# Side-chain swaps in a minibinder against ribosomal RNA large subunit methyltransferase H

The starting design is a 69-residue minibinder that lays its first helix against ribosomal RNA large subunit methyltransferase H, supported by its second helix and closing loop. No experiment stands behind these structures or binding outcomes; all are computed predictions.

Target: MKLQLCAVGRLRSGPERDLVEDYLARFERTGRPLGLPPVQLLEFEDRKGGGMEAEADLIAKAVAPGAALVVLDERGRTLSSPEFADHLAHWRDSGRDVALAIGGADGLAPRLRDRADLAMSFGRMVWPHMLVRVMLAEQLYRAATILAGSPYHRV

Starting design: QNPSSMRSLVMITLELSRYYAKKAQRQANDPDLDEDGEKKVAYSLYMSRQYAASAQAIKDGDPLPKFKQ

Modelled complex:
Amino acid sequence: MKLQLCAVGRLRSGPERDLVEDYLARFERTGRPLGLPPVQLLEFEDRKGGGMEAEADLIAKAVAPGAALVVLDERGRTLSSPEFADHLAHWRDSGRDVALAIGGADGLAPRLRDRADLAMSFGRMVWPHMLVRVMLAEQLYRAATILAGSPYHRV
Amino acid sequence: QNPSSMRSLVMITLELSRYYAKKAQRQANDPDLDEDGEKKVAYSLYMSRQYAASAQAIKDGDPLPKFKQ
Repeated sequence: MKLQLCAVGRLRSGPERDLVEDYLARFERTGRPLGLPPVQLLEFEDRKGGGMEAEADLIAKAVAPGAALVVLDERGRTLSSPEFADHLAHWRDSGRDVALAIGGADGLAPRLRDRADLAMSFGRMVWPHMLVRVMLAEQLYRAATILAGSPYHRV
Repeated sequence: QNPSSMRSLVMITLELSRYYAKKAQRQANDPDLDEDGEKKVAYSLYMSRQYAASAQAIKDGDPLPKFKQ
């Protein structure tokens, strides 16, 4: 199983990047005994104006054939943390590769959303773009702790 | 939304706010502070306030403030 996080836009040095790196490192440590791979973070150049389609091309090229594609989209399903953990465990148990995709400021091209095996939302709130990646990294770590039976979900 | 996840989002957002507040303090204490440095201090203070307001909005279930582009 490969696990990729495909994100449009490069996080420069700063606390948002440090938090993403920290949560992904915690995910690796907690997930290793569970048969979960480390998260491979792939950052794609953010281009405004027709860039949504170019971003989709880059993401689609990076996603292996047959991988489960998970997209963050405001119109997606709002999953509980245990539900997200169950999806991750299912893909692990079936040996399926997984790619999670976060679009740029204008979102993901519809053709990626339409291809997705799962479209997720963090609810109805409009989240600052830089915070969305941090939120996803934290939710990945939280899912690993749920699968491990760790009490982190109570913090 | 899961209450535990919302508490984590508040904690993340407050951590970001505190980081930018500390950064603004360090930038403001630069003995070679110039006009560009003052703009960086103002940006760091702005980000700190925006993340603090975001944390409060998450707690209250209110819309988050918009960040300047």

Along helix 1, binder Ser4, Ser5 and Ser8 hydrogen-bond to a polar patch that includes target Ser81, Glu138, Gln139 and Arg142. Binder Leu9 and Ile12 lie near target Met135 and Val134, while binder Leu16, Tyr19 and Tyr20 gather around target Pro15. Binder Tyr20 and Tyr51 hydrogen-bond to target Glu16, and binder Ile58, Leu64 and Phe67 cover the target loop carrying Trp127 and Pro128. Each mutant is made from the best design so far, called the template.

1. Swapping leucine 16 to asparagine should leave the binder far behind the template. Leucine rests against target Pro15, Glu16 and Leu19, whereas the mutant cannot be placed reliably. A small polar amide probably makes a poor cover for this largely nonpolar surface.

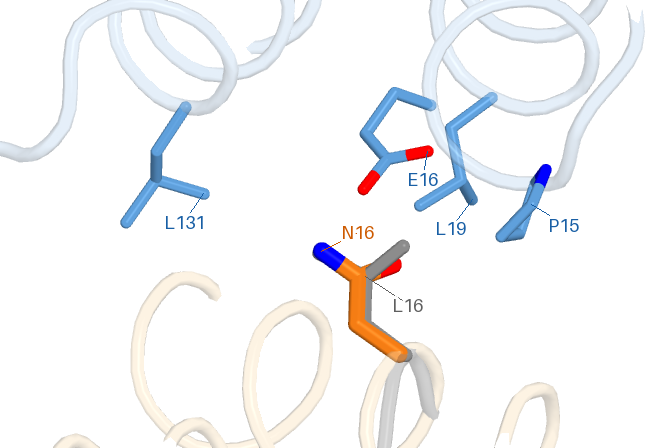
Leucine 16 to asparagine, overlaid on the template's pose, with the old side chain gray, the new one orange, and target Pro15, Glu16, Leu19 and Leu131 blue. Each close-up shows one of several predicted models, with close polar atoms joined by dashes; the discussion ignores those that don't recur across predictions.

2. For leucine 16 to glutamate, the predicted effect on binding is strongly unfavorable. Again no dependable bound arrangement emerges. Besides giving up leucine's packing, the swap would put a negative charge beside target Glu16, which may repel it.

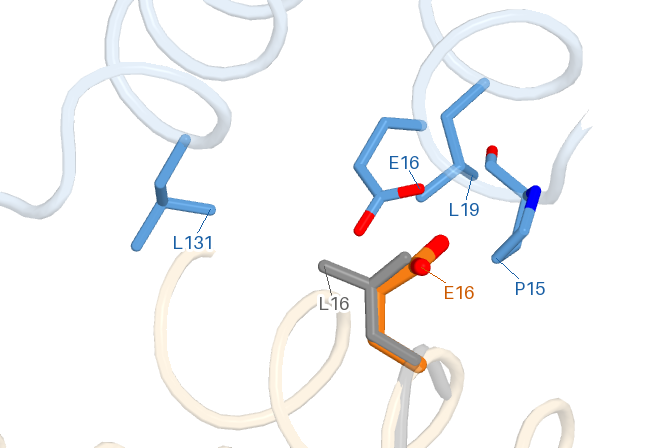
Leucine 16 to glutamate, overlaid on the template's pose beside target Pro15, Glu16, Leu19 and Leu131.

3. With leucine 9 to phenylalanine, predicted affinity increases greatly. Leucine touches target Trp127 and Met135; the ring meets target Met135 and Gln139, and binder Ser5 gains a hydrogen bond to target Arg142. The larger hydrophobic group plausibly fills this space better. This mutant becomes the template.

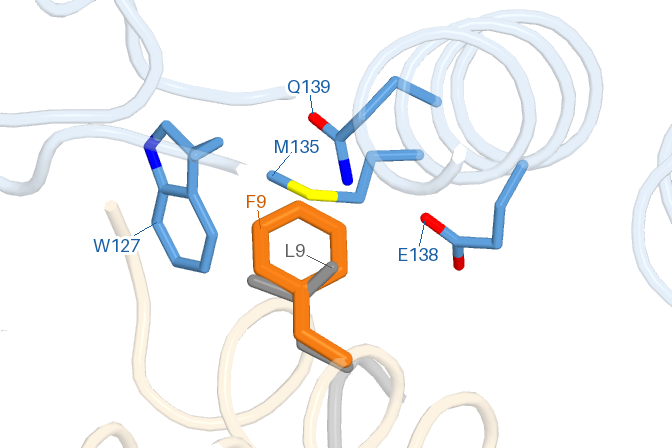
Leucine 9 to phenylalanine, with target Trp127, Met135, Glu138 and Gln139.

4. Carrying leucine 16 to tryptophan, the binder is expected to bind far worse than the template. Leucine's fit against target Pro15, Glu16 and Leu19 gives way to an uncertain placement. Hydrophobicity alone seems insufficient here, and the indole is probably too bulky.

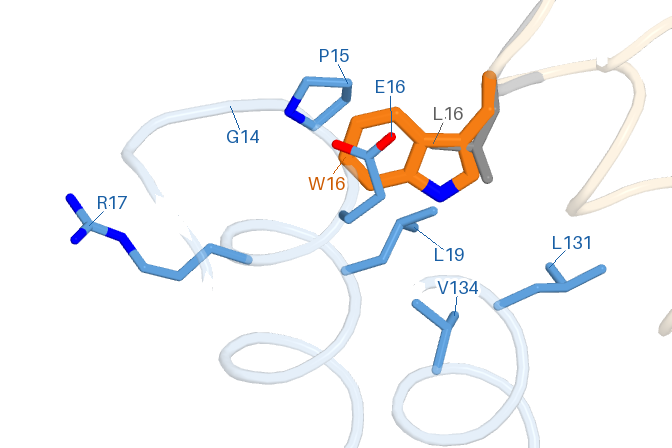
Leucine 16 to tryptophan, overlaid on the template's pose near target Pro15, Glu16, Leu19, Leu131 and Val134.

5. In silico, phenylalanine 9 to glutamate lowers affinity sharply. Glutamate lies against target Trp127 and Met135, losing the ring's contact with Gln139. Helix 1 gains some packing elsewhere, but the hydrogen bonds from binder Asn2 to target Ser81 and from binder Ser4 to target Arg142 disappear. Burying a charge among hydrophobic side chains is the likely cost.

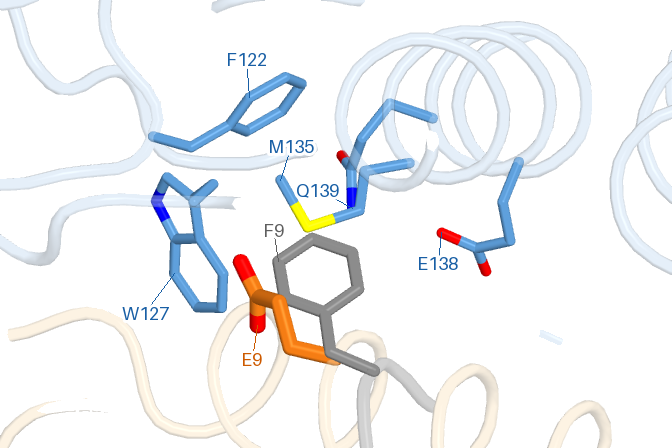
Phenylalanine 9 to glutamate, with target Phe122, Trp127, Met135, Glu138 and Gln139.

6. The computed verdict on serine 4 to tryptophan with leucine 16 to isoleucine is weaker binding. Trp4 gives up serine's bonds to target Arg142, spreads over target residues including Leu79, Phe84 and Phe122, and hydrogen-bonds to the target backbone. Ile16 keeps target Glu16 and Leu19 but trades Pro15 for Val134. The binder shifts, and its Ser5 loses bonds to target Ser81 and Gln139. The new contacts may not repay that displacement, though neither swap can be blamed alone.

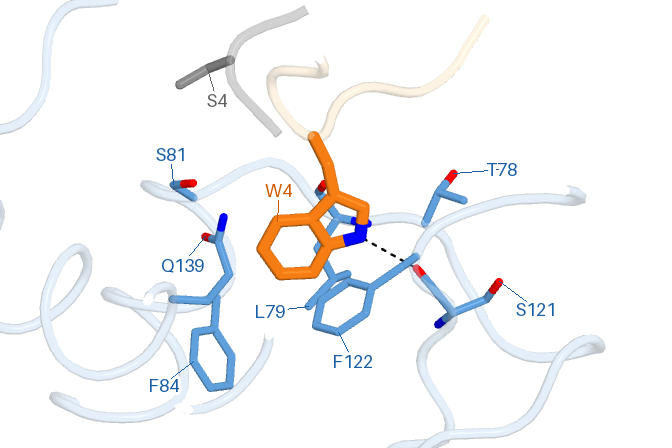
Serine 4 to tryptophan, with the old binder overlaid on the new pose near target Leu79, Ser81, Phe84 and Phe122.

7. Serine 4 to glutamate together with serine 5 to leucine should come out ahead of the template. Glu4 leaves target Arg142, hydrogen-bonds to the backbone and side chain of target Ser81, and rests on target His153. Leu5 surrenders serine's hydrogen bonds and only grazes the target. Binder Met6, Met11 and Ile12 gain packing on target Trp127, Glu138 and Met135, respectively, while binder Ser8 loses target Glu138. A carboxylate plausibly suits Ser81's donor groups, but the credit belongs to the pair, and both swaps enter the template.

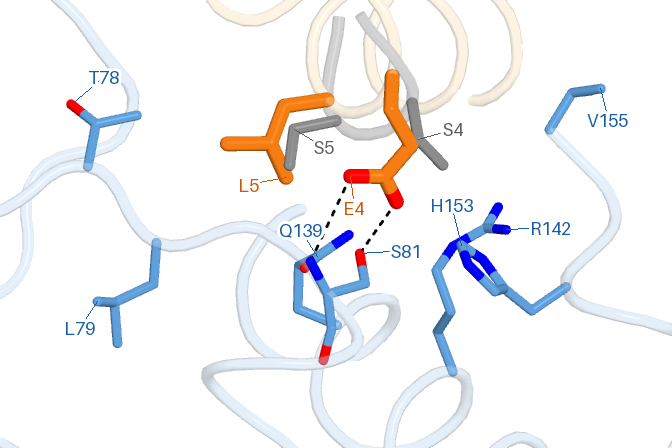
Serine 4 to glutamate and serine 5 to leucine, with the old binder overlaid on the new pose near target Ser81, Gln139, Arg142 and His153.

8. For phenylalanine 9 back to leucine, the prediction is unfavorable. In this template the ring reaches target Phe122, Trp127 and Met135. Leucine misses Phe122, and although binder Leu5 picks it up, binder Met6 loses target Trp127. This supports the inference that the site prefers the larger ring.

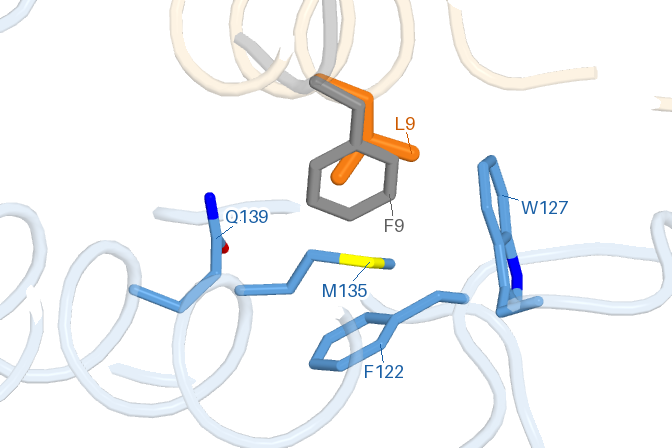
Phenylalanine 9 to leucine, with target Phe122, Trp127, Met135 and Gln139.

9. With asparagine 2 to aspartate, in the opening loop, predicted affinity is about maintained. Asparagine skims target Thr78 and Ser80; aspartate settles against Ser80, while binder Glu4 loses its hold on target Ser81 and His153. Gains and losses may cancel, and the template keeps Asn2.

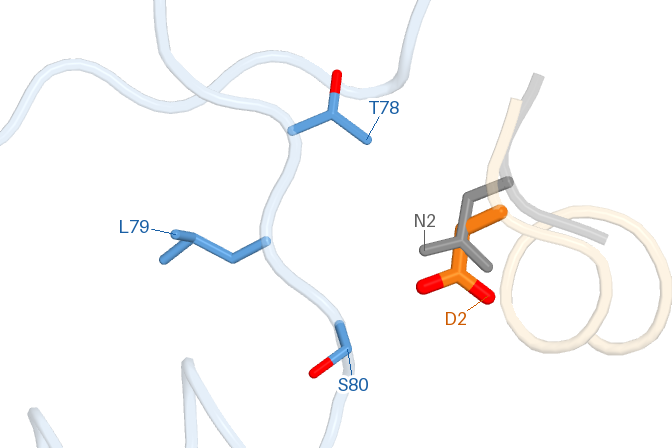
Asparagine 2 to aspartate, with target Thr78, Leu79 and Ser80.

10. Carrying glutamate 15 to alanine and leucine 16 to phenylalanine, the binder is predicted to bind far worse. Ala15 loses a faint contact with target Leu19. Phe16 keeps leucine's partners and adds target Leu131 and Val134, but binder Met11 and Ile12 lose target Glu138 and Met135, respectively. The ring may disturb the helix's seating, although its effect cannot be separated from alanine's.

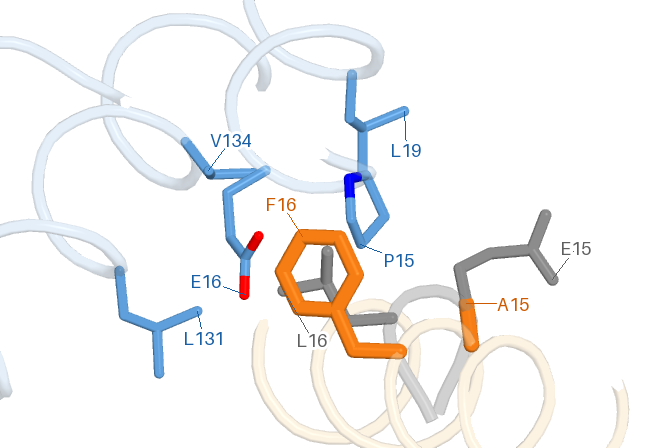
Glutamate 15 to alanine and leucine 16 to phenylalanine, with target Pro15, Glu16, Leu19, Leu131 and Val134.

11. For isoleucine 12 to tyrosine, modelled affinity declines steeply. Tyrosine retains target Val134, Met135 and Glu138 and adds Leu131, yet binder Glu4 loses its bonds to target Ser81 and binder Met11 leaves target Glu138. Extra bulk in the middle of helix 1 probably compromises the fit elsewhere.

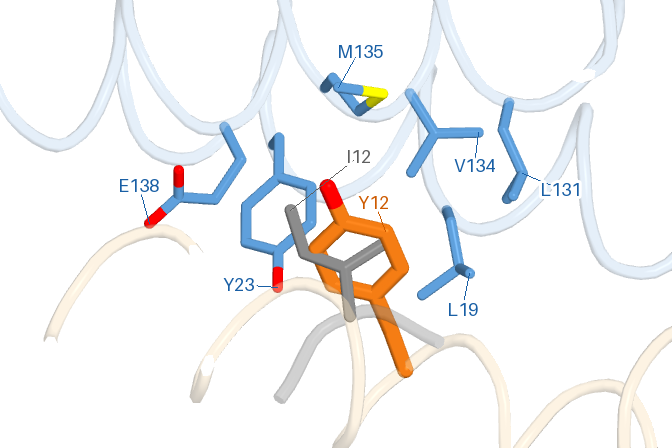
Isoleucine 12 to tyrosine, with target Leu19, Tyr23, Leu131, Val134, Met135 and Glu138.

12. The computed verdict on arginine 7 to alanine is steady binding. This helix 1 arginine only brushes target Val155, and alanine makes no lasting contact, so the long charged side chain appears to contribute little. The template is unchanged.

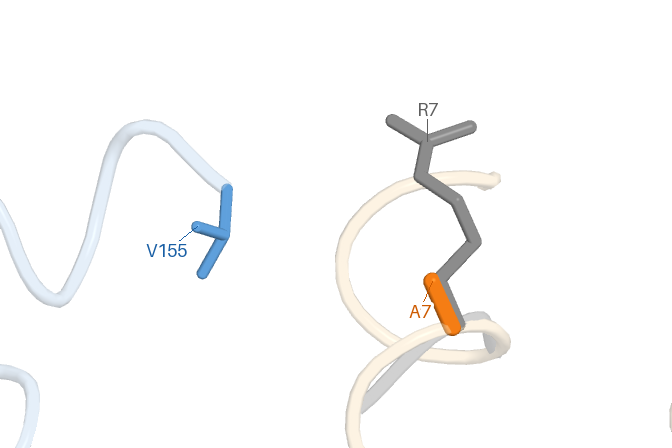
Arginine 7 to alanine, with target Val155.

13. Alanine 57 to serine, in helix 2, should finish roughly level with the template. Either residue makes only glancing contact with target Met125, so the added hydroxyl seems to have little to act on. Ala57 stays.

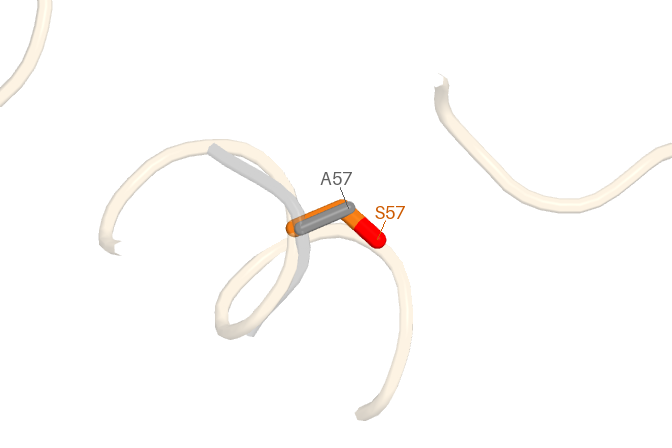
Alanine 57 to serine, with no target residue near enough to draw.

14. For glycine 61 to isoleucine, in the loop after helix 2, the predicted effect is strongly unfavorable. Both residues scarcely reach target Met125, so their own contacts do not explain the drop. Among other changes, binder Leu64 loses target Met125 and binder Tyr19 loses target Leu19. Glycine may permit a backbone turn that branched isoleucine resists.

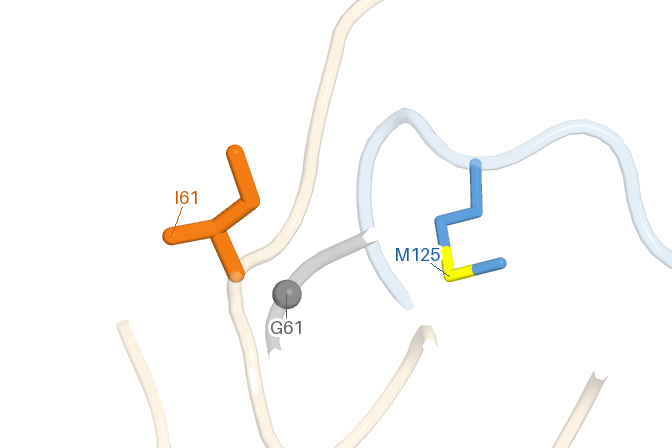
Glycine 61 to isoleucine, with target Met125.

15. With leucine 16 to glutamate, now on the current template, predicted affinity decreases greatly. The binder shifts, carrying residue 16 from target Pro15, Glu16 and Leu19 to target Ala105 and Pro128, and binder Tyr51 loses its packing on target Glu16. As in mutant 2, the original patch appears to reject a carboxylate.

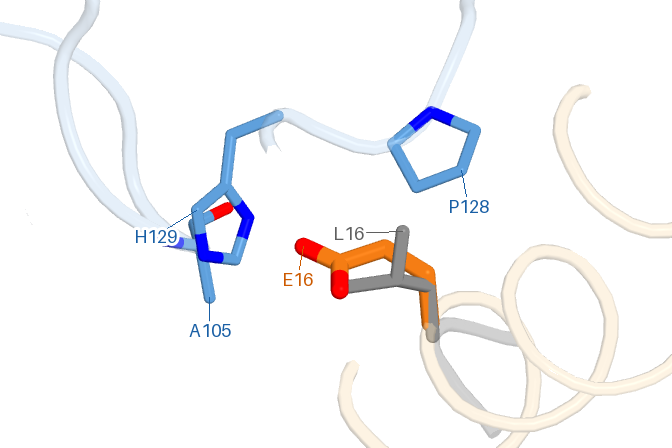
Leucine 16 to glutamate, with the old binder overlaid on the new pose near target Ala105, Pro128 and His129.

16. Carrying tyrosine 19 to methionine, in helix 1, the binder is expected to bind better than the template. Both side chains lie against target Pro15 and Leu19, so the contacts alone do not explain the gain. Flexible methionine may conform more closely to this nonpolar surface. The swap is carried forward.

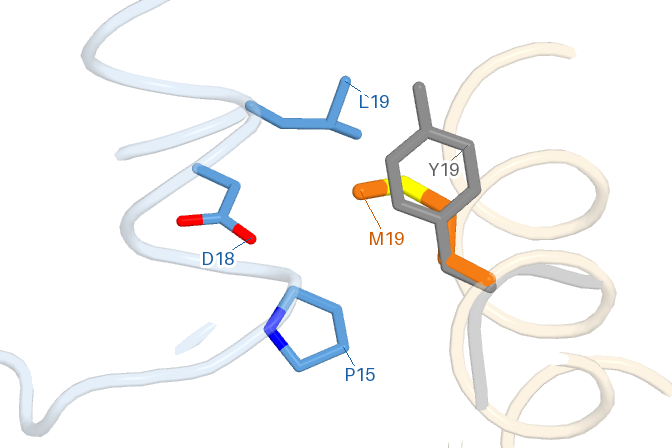
Tyrosine 19 to methionine, with target Pro15, Asp18 and Leu19.

17. In silico, threonine 13 to serine leaves affinity about on par with the template. Removing the methyl group loosens this helix 1 residue's contact with target Leu131, apparently at little cost. Thr13 stays.

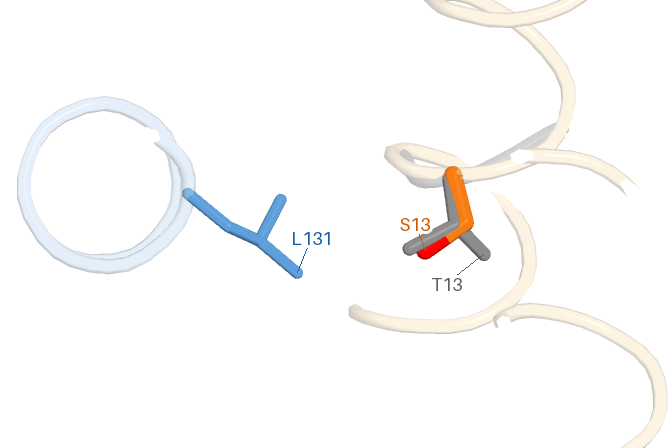
Threonine 13 to serine, with target Leu131.

The best design is mutant 16, which differs from the start by Glu4, Leu5, Phe9 and Met19. It is predicted to bind far better than the start, and its interface is modelled with confidence.

Final design: QNPELMRSFVMITLELSRMYAKKAQRQANDPDLDEDGEKKVAYSLYMSRQYAASAQAIKDGDPLPKFKQ

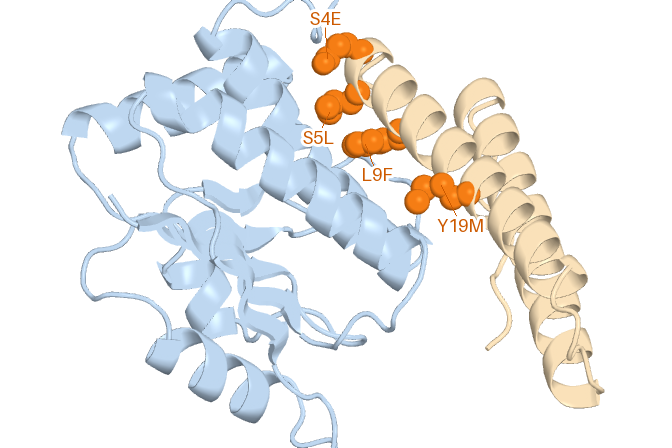
The final complex, with the target pale blue, the binder pale orange and side chains that differ from the start as orange spheres.

The predictions favor a hydrophobic face on helix 1 with closely matched side-chain sizes. Binder position 9 prefers phenylalanine to leucine or glutamate against target Phe122, Trp127 and Met135. Position 12 prefers isoleucine to tyrosine beside target Val134. Position 16 does best with leucine against target Pro15, Glu16 and Leu19, and position 19 prefers methionine to tyrosine on the same patch.

Around this core, the favored design pairs binder Glu4, bonded to target Ser81, with binder Leu5. It also retains contacts that no swap tests directly: binder Ser8 with target Arg142, binder Tyr20 and Tyr51 with target Glu16, and binder Ile58, Leu64 and Phe67 over the target's Trp127 loop. Binder positions 2, 7, 13 and 57 tolerate the swaps tried. The predictions argue against negative charge at 9 or 16, a small polar residue at 16, bulky rings at 12 or 16, and isoleucine in place of Gly61. A side chain that touches more of the target can still accompany weaker predicted binding, so each swap is best judged across the whole interface.